# Substitutions in a nanobody against an actinomycete carrier domain

The target is a carrier domain-containing protein from Actinomycetes: MTMATLNDVKWYITETFAPDIGPDELPEDIDLNATGILTSVSTVQLLGWCGRTFRVPINSLAIDPEQLRTPLSIAEFIDAHRTDTQLEKGE

The starting binder is a 121-residue nanobody (VHH): EVQLVESGGGVVQPGGSLRLSCAASGFPDSQYIMYWYRQAAGIERELIARIATRGNAYYVDSVKGRFTISRDNSENTMYLQMNSLRAEDTGLYYCAATGPRGGRRRADLYWGQGTLVTVSS

Predicted starting complex, target first:
């Protein structure tokens, strides 16, 4: 689960903020802020994507900025809060 | 130990050319993104180009068409070919790379020492 989410996060970040970088070239532990790939504005865009794509309840969460520092931590944040797969649990 | 060493800076006339090199060592493989930044006096260090592992490049508008970034992964070396140089290109040019995390919590930029480029008549 986390690996599939991680691939989605890498795809979104590269396609949206760094289209010169392939998703498979983005290290999972890269500091996205220190390297300039994410800014305050792009972080807001990222959170919106999390809410739309994975049904993360962004407006009701107290989000620690450290959760959004790397592709891996973003994927873990998504998997911890996503609600888009709850119907599948009924199986 | 990760190290980045720039070379190739110097004094040139407007319209001239320079080629900068950045030799990387201490990286476990060639899977890292490399960058050129520059810093003019009184201005914050700014990204001017980056090159991904597969060789796709990004350039800021002020250098597009004049500068070319490239890399030779067999020699762990990145280059910046600078043509049609202008006075406003004067500054310290820094190599940077996203390297292995090592003992640090996250992978961050490693920096070279800088090489000075002066464009003057």
């Amino acid at each position: 689960m986390t690996m599939a989410t991680l691939n989605d996060v890498k795809w979104y970040i590269t396609e949206t903020f760094a289209p010169d970088i392939g998703p498979d070239e983005l290290p999972e532990d890269i500091d996205l802020n220190a390297t300039g790939i994410l800014t305050s504005v792009s972080t807001v865009q990222l959170l919106g994507w999390c809410g739309r794509t994975f049904r993360v309840p962004i407006n009701s969460l107290a989000i620690d900025p450290e959760q959004l520092r790397t592709p891996l931590s973003i994927a873990e944040f998504i998997d911890a809060h996503r609600t888009d797969t709850q119907l599948e649990k009924g199986e | 130990e990760v190290q980045l060493v720039e070379s190739g800076g110097g004094v040139v006339q407007p319209g001239g050319s320079l080629r900068l090199s950045c030799a990387a060592s201490g990286f476990p493989d060639s899977q890292y993104i490399m960058y050129w930044y520059r810093q003019a006096a009184g201005i914050e260090r700014e990204l001017i180009a980056r090159i991904a592992t597969r060789g796709n490049a990004y350039y800021v508008d002020s250098v597009k068409g004049r500068f070319t970034i490239s890399r030779d992964n067999s020699e762990n070396t990145m280059y910046l070919q600078m043509n049609s140089l202008r006075a406003e290109d004067t500054g310290l040019y820094y190599c940077a790379a996203t390297g292995p995390r090592g003992g640090r919590r996250r992978a961050d930029l490693y920096w070279g020492q800088g090489t000075l480029v002066t464009v003057s008549s």

The site is an acidic surface with exposed aliphatic side chains. The binder's CDR2 loop faces target Asp20, Ile21, Asp24 and Glu25, while CDR3 lies against target Asp29, Ile30, Asp31 and Thr35.

Every structure and binding outcome here is computed rather than measured. Numbering runs sequentially along each chain, not by an antibody scheme, and residues are the binder's unless marked as the target's. Each variant is built on the working design, the best so far.

## 1. Positions 33, 53 and 56

This variant has arginine in place of Ile33, proline in place of Thr53 and tryptophan in place of Asn56. The old residues contact target Ile21, Glu25 and Asp20, respectively. Considered together, the substitutions worsen predicted binding, and the starting design stays.

No reliable pose emerges. Arginine may suit the hydrophobic contact poorly, and proline lacks the backbone NH that could bond to target Glu25.

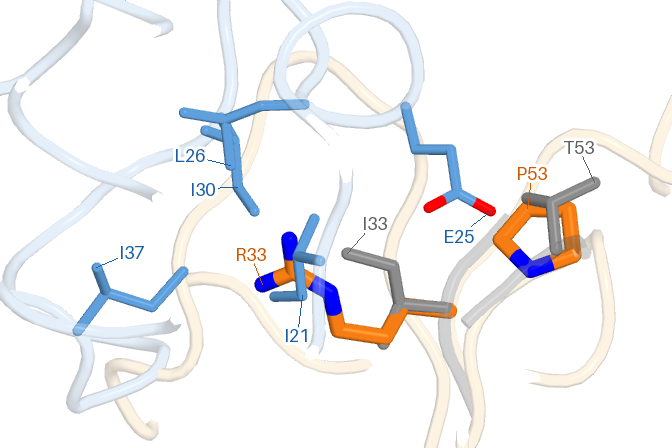
Arg33 and Pro53 overlaid on the earlier pose near target Ile21 and Glu25, with old side chains gray, new ones orange and target residues blue. In every panel, a dashed line is a polar contact in that particular model; the description keeps to bonds found in a majority of the models.

## 2. Positions 52, 101 and 103

Serine goes in place of Ala52, alanine in place of Arg101 and serine in place of Gly103. Ala52 rests against target Ile21, Arg101 forms a salt bridge with target Asp29, and Gly103 has no lasting contact. For this variant, predicted binding strength grows, and it becomes the working design.

Ser52 keeps its packing and hydrogen-bonds to target Glu25, while Asn56 gains a bond to the backbone of target Asp20. These additions may outweigh the lost salt bridge. Ser103 remains unengaged.

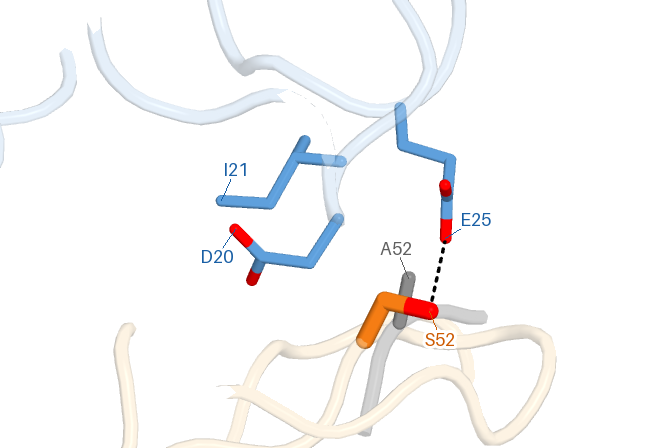
Serine in place of Ala52, with target Asp20, Ile21 and Glu25.

## 3. Positions 50, 54 and 56

Lysine goes in place of Arg50, serine in place of Arg54 and aspartate in place of Asn56. Arg50 forms a salt bridge with target Asp20 and touches target Ile21. Arg54 pairs with target Asp24 and Glu25, and Asn56 bonds to target Asp20. Against the working design, the variant is predicted to bind far more weakly, and it is dropped.

It cannot be placed confidently. Removing a positive charge and adding a negative one probably suits this acidic patch badly.

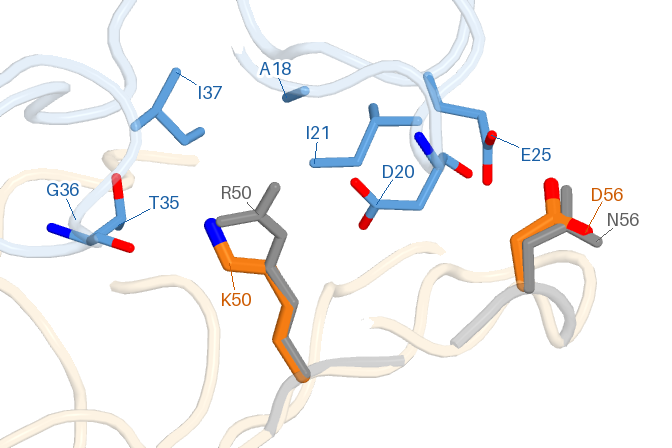
Lys50 and Asp56 overlaid on the earlier pose near target Asp20 and Ile21.

## 4. Positions 58 and 101

Asparagine goes in place of Tyr58, which lies against target Asp20, and threonine in place of Ala101, which grazes target Asp29. The pair renders the binder less potent in the prediction and is not kept.

Asn58 still touches target Asp20, and Ser52 gains a bond to that residue's backbone. Thr101 has no stable partner, and Arg106 loses its salt bridge to target Asp31. These mixed changes give no clear cause.

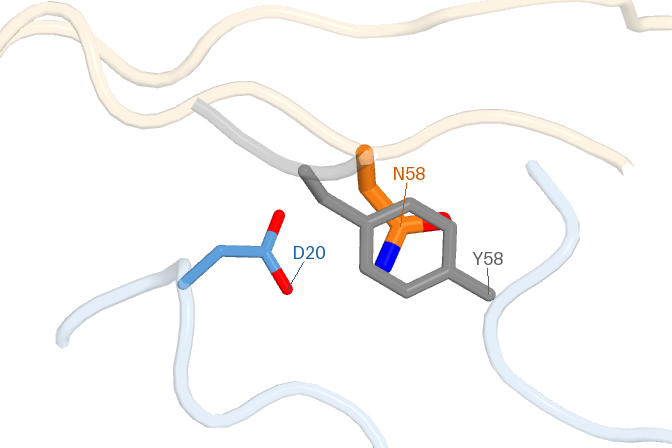
Asparagine in place of Tyr58, beside target Asp20.

## 5. Positions 50, 98 and 107

This variant has threonine in place of Arg50, leucine in place of Thr98 and arginine in place of Ala107. Arg50 pairs with target Asp20, Thr98 touches target Ile30, and Ala107 bonds through its backbone to target Asp29. According to the prediction, the binder becomes far worse at holding the target, so the working design stands.

No dependable pose results. Threonine cannot supply the salt bridge, and the larger CDR3 side chains may crowd the interface.

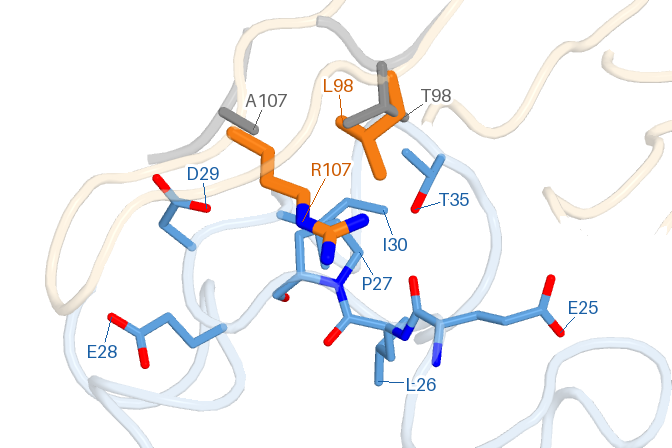
Arg107 and Leu98 overlaid on the earlier pose near target Asp29 and Ile30.

## 6. Positions 50 and 105

Valine goes in place of Arg50 and histidine in place of Arg105. The arginines form salt bridges with target Asp20 and Glu76, respectively. Predicted binding worsens sharply, and both arginines stay.

The complex has no settled arrangement, plausibly because neither replacement offers the acidic target a full positive charge.

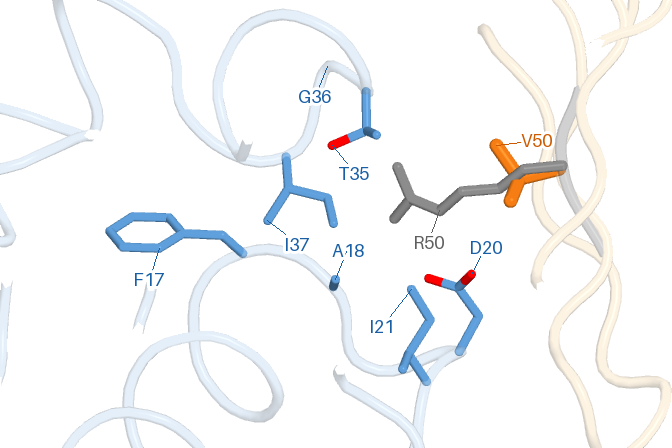
Val50 overlaid on the earlier pose near target Asp20 and Ile21.

## 7. Positions 57, 101 and 109

Consider asparagine in place of Ala57, lysine in place of Ala101 and tyrosine in place of Leu109. The alanines brush target Asp20 and Asp29, respectively, and Leu109 rests on target Ala34. The combination worsens predicted binding and is set aside.

Tyr109 bonds to the backbone of target Asp31 and touches target Thr35, while Lys101 finds no partner. Arg50 and Ser52 gain bonds to the target backbone, but Thr98 leaves target Ile30 and Arg106 leaves target Asp31. The contacts alone do not explain the net loss.

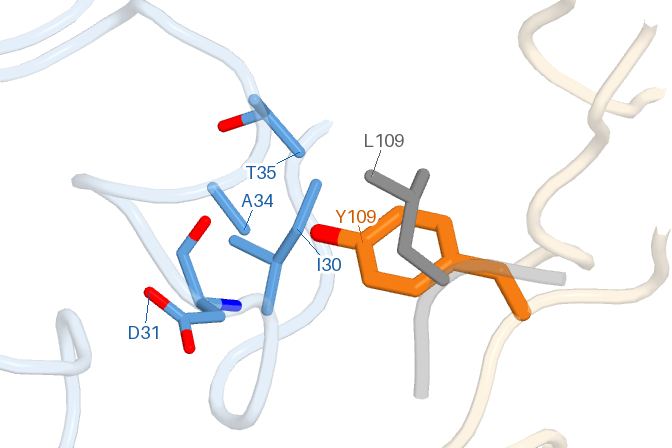
Tyrosine in place of Leu109, with target Asp31, Ala34 and Thr35.

## 8. Positions 105, 106 and 109

Tyrosine goes in place of Arg105, proline in place of Arg106 and isoleucine in place of Leu109. Arg105 pairs with target Glu76, Arg106 pairs with target Asp31 and Glu66, and Leu109 touches target Ala34. For this variant, predicted binding strength persists at about the same level, and the working design is unchanged.

The new residues only skim the target. Ala107 loses a backbone bond to target Asp29 but gains contact with target Pro27. The lost salt bridges appear dispensable, perhaps partly because Arg106 also sits near the like-charged target Arg69.

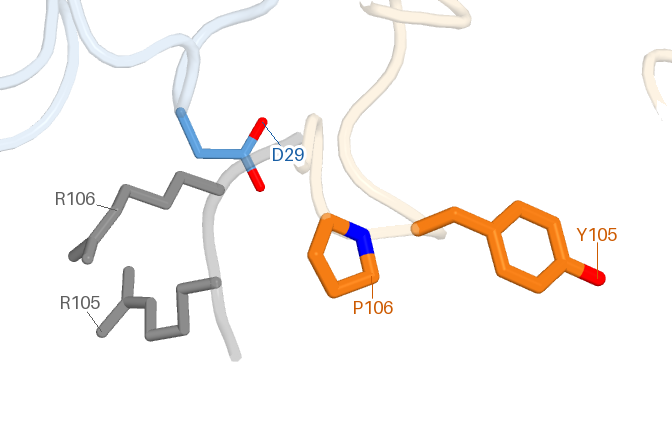
Pro106 and Tyr105 near target Asp29, with the old binder overlaid on the new pose.

## 9. Positions 50 and 105

Asparagine goes in place of Arg50 and glycine in place of Arg105, removing the partners of target Asp20 and Glu76. Compared with the working design, the variant binds far more weakly in the model and is discarded.

Its pose is uncertain. Since variant 8 tolerates losing Arg105, the loss of Arg50 is the likelier cause.

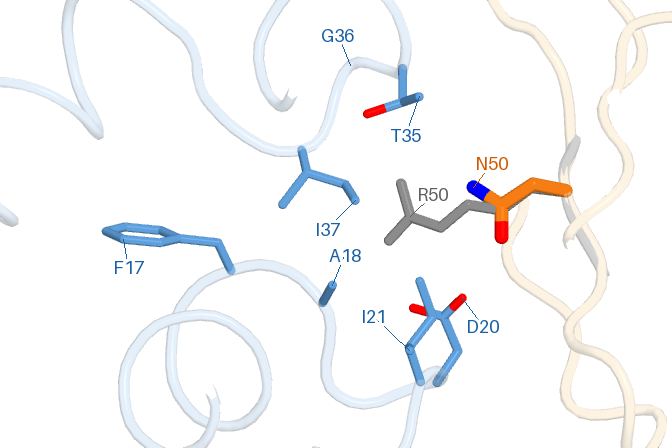
Asn50 overlaid on the earlier pose near target Asp20 and Ile21.

## 10. Positions 50, 54 and 106

This variant has asparagine in place of Arg50, lysine in place of Arg54 and asparagine in place of Arg106. Between them, these arginines pair with target Asp20, Asp24, Glu25, Asp31 and Glu66. The substitutions render the binder much less potent in the prediction, and none is kept.

No convincing pose appears. Keeping a positive charge at position 54 seems insufficient when the other two are removed.

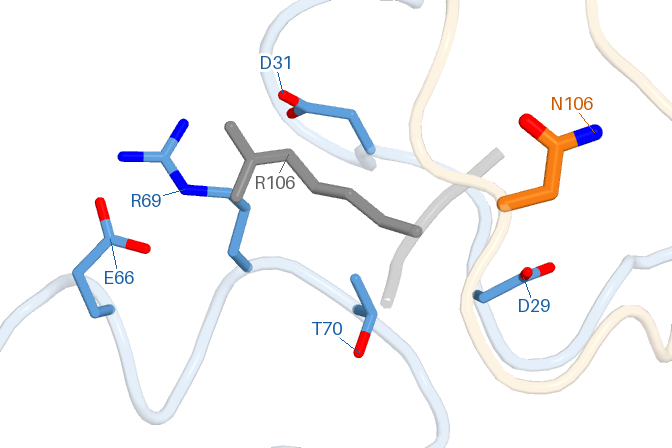
Asn106 overlaid on the earlier pose near target Asp31, Glu66 and Arg69.

## 11. Positions 52, 54 and 56

Aspartate goes in place of Ser52, tyrosine in place of Arg54 and leucine in place of Asn56. The old residues make polar contacts across target Asp20, Asp24 and Glu25. According to the prediction, this variant is far worse at holding the target, and it is dropped.

It has no reliable placement even with Arg50 present. Asp52 probably repels target Glu25, and tyrosine cannot replace the salt bridges of Arg54.

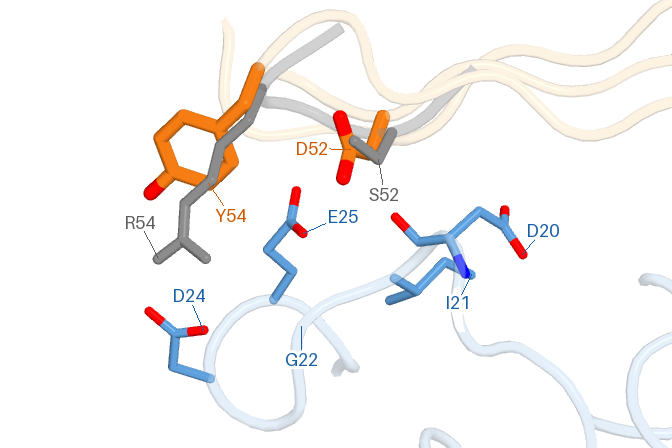
Tyr54 and Asp52 overlaid on the earlier pose near target Asp20, Asp24 and Glu25.

## 12. Positions 58, 105 and 106

Glycine goes in place of Tyr58, which touches target Asp20, and proline in place of both Arg105 and Arg106, the partners of target Glu76, Asp31 and Glu66. Modelled binding worsens greatly, and the working design stands.

The new contacts are uncertain. Variant 8 tolerates Pro106, so suspicion falls on a flexible Gly58 or on consecutive prolines distorting CDR3.

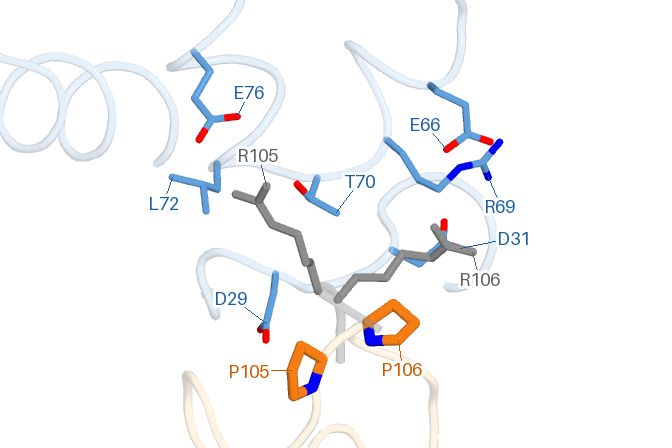
Prolines in place of Arg105 and Arg106, with target Asp31, Glu66 and Glu76.

## 13. Positions 58, 100 and 104

Consider alanine in place of Tyr58, alanine in place of Pro100 and proline in place of Arg104. Of the old residues, only Tyr58 has a steady contact, with target Asp20. The combination improves predicted binding and becomes the working design.

Ala58 retains that contact, Ala100 grazes target Glu25 and Pro27, and Pro104 stays unengaged. Arg50 now bonds to the backbone of target Gly36, and Ala101 bonds backbone to backbone with target Glu25. Asn56 loses its hydrogen bond, and Arg106 releases target Asp31. Relocating the proline may help CDR3 settle, though no substitution is tested alone.

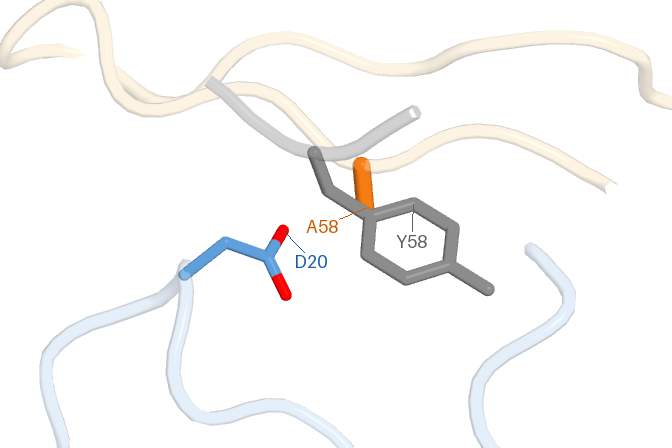
Alanine in place of Tyr58, beside target Asp20.

## 14. Positions 99 and 105

Alanine goes in place of Gly99, which brushes target Pro27, and tyrosine in place of Arg105, which now has no stable partner. For this variant, predicted binding strength grows greatly, and both substitutions are carried forward.

Neither position gains a contact, although the Ala107 backbone picks up a hydrogen bond to target Asp29. Alanine may stiffen the loop, but the contacts do not account for so large a gain.

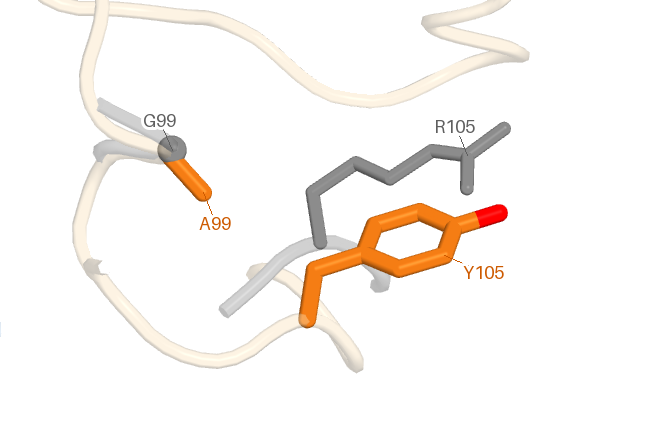
Alanine in place of Gly99 and tyrosine in place of Arg105.

## 15. Positions 52, 98 and 99

Lysine goes in place of Ser52, tryptophan in place of Thr98 and asparagine in place of Ala99. Ser52 now bonds to the backbone of target Asp20 and touches target Ile21, while the others skim target Pro27, Ile30 and Thr35. Against the working design, the variant is expected to bind far more weakly, and it is rejected.

No trustworthy pose is found. All three side chains grow, so crowding is a plausible cause.

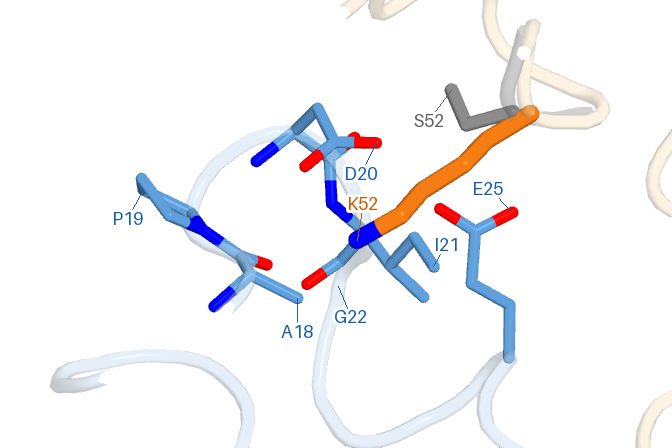
Lys52 overlaid on the earlier pose near target Asp20, Ile21 and Glu25.

## 16. Positions 58, 98 and 107

Lysine goes in place of Ala58, valine in place of Thr98 and glycine in place of Ala107. Ala58 touches target Asp20, Thr98 grazes target Ile30 and Thr35, and Ala107 nestles against target Pro27, Asp29 and Ile30. These substitutions render the binder far less potent in the model and are not kept.

Lys58 touches target Asp20 without forming a salt bridge, and Val98 meets target Ile30. Gly107 keeps its backbone bond but loses its packing, and Arg50 releases target Gly36. The missing methyl group at 107 may contribute to the decline.

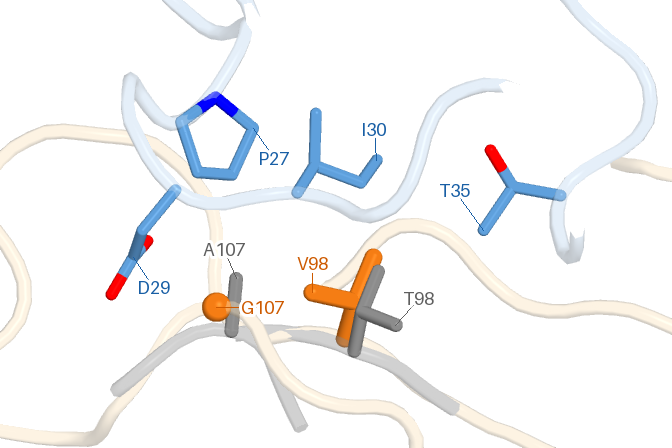
Gly107 and Val98, with target Pro27, Asp29, Ile30 and Thr35.

## 17. Positions 50 and 54

Threonine goes in place of Arg50 and tryptophan in place of Arg54. Arg50 engages target Asp20, Ile21, Thr35 and Gly36, while Arg54 pairs with target Asp24 and Glu25. Predicted binding worsens severely, and the arginines stay.

The binder finds no clear pose, probably because CDR2 has lost its salt bridges.

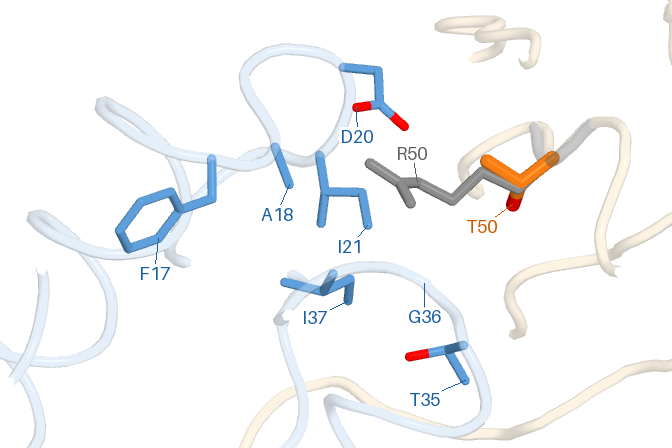
Thr50 overlaid on the earlier pose near target Asp20, Ile21, Thr35 and Gly36.

## What the target wants

The best design overall is variant 14: EVQLVESGGGVVQPGGSLRLSCAASGFPDSQYIMYWYRQAAGIERELIARISTRGNAAYVDSVKGRFTISRDNSENTMYLQMNSLRAEDTGLYYCAATAAAGSPYRADLYWGQGTLVTVSS

It carries Ser52, Ala58, Ala99, Ala100, Ala101, Ser103, Pro104 and Tyr105. Its predicted binding is far better than the starting design's, and its interface is modelled with moderate confidence.

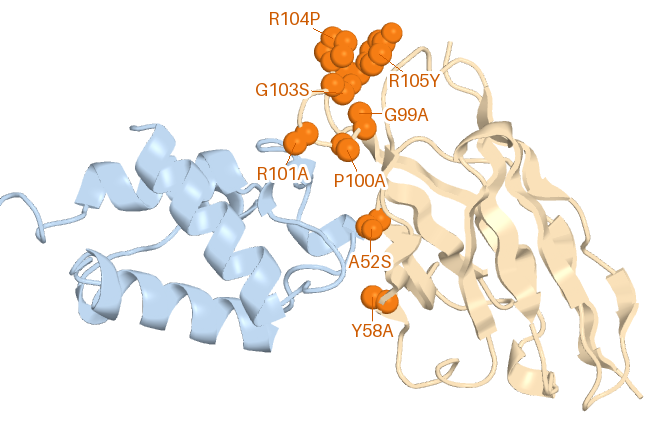
The final complex, with the target pale blue, the binder pale orange and side chains that differ from the start as orange spheres.

The predictions favor arginine at 50, reaching target Asp20 and the backbone of target Thr35 and Gly36, and arginine at 54, pairing with target Asp24 and Glu25. Every variant lacking either fares far worse, even with lysine, although neither is changed alone. Around them, compact polar residues (Ser52, Thr53 and Asn56) meet target Asp20 and Glu25. Ile33 covers target Ile21, Tyr35 lies against target Thr35, and framework Tyr37 bonds to the backbone of target Ala34.

In CDR3, the predictions favor small side chains, with Ala101 and Ala107 packing closely and bonding through their backbones to target Glu25 and Asp29. This loop's salt bridges appear dispensable despite the target's acidity. Judging from combined substitutions, the changes to avoid are losing the CDR2 arginines, adding acidic residues beside them, placing bulky side chains at 52, 56, 98 or 107, and trimming Ala107 to glycine.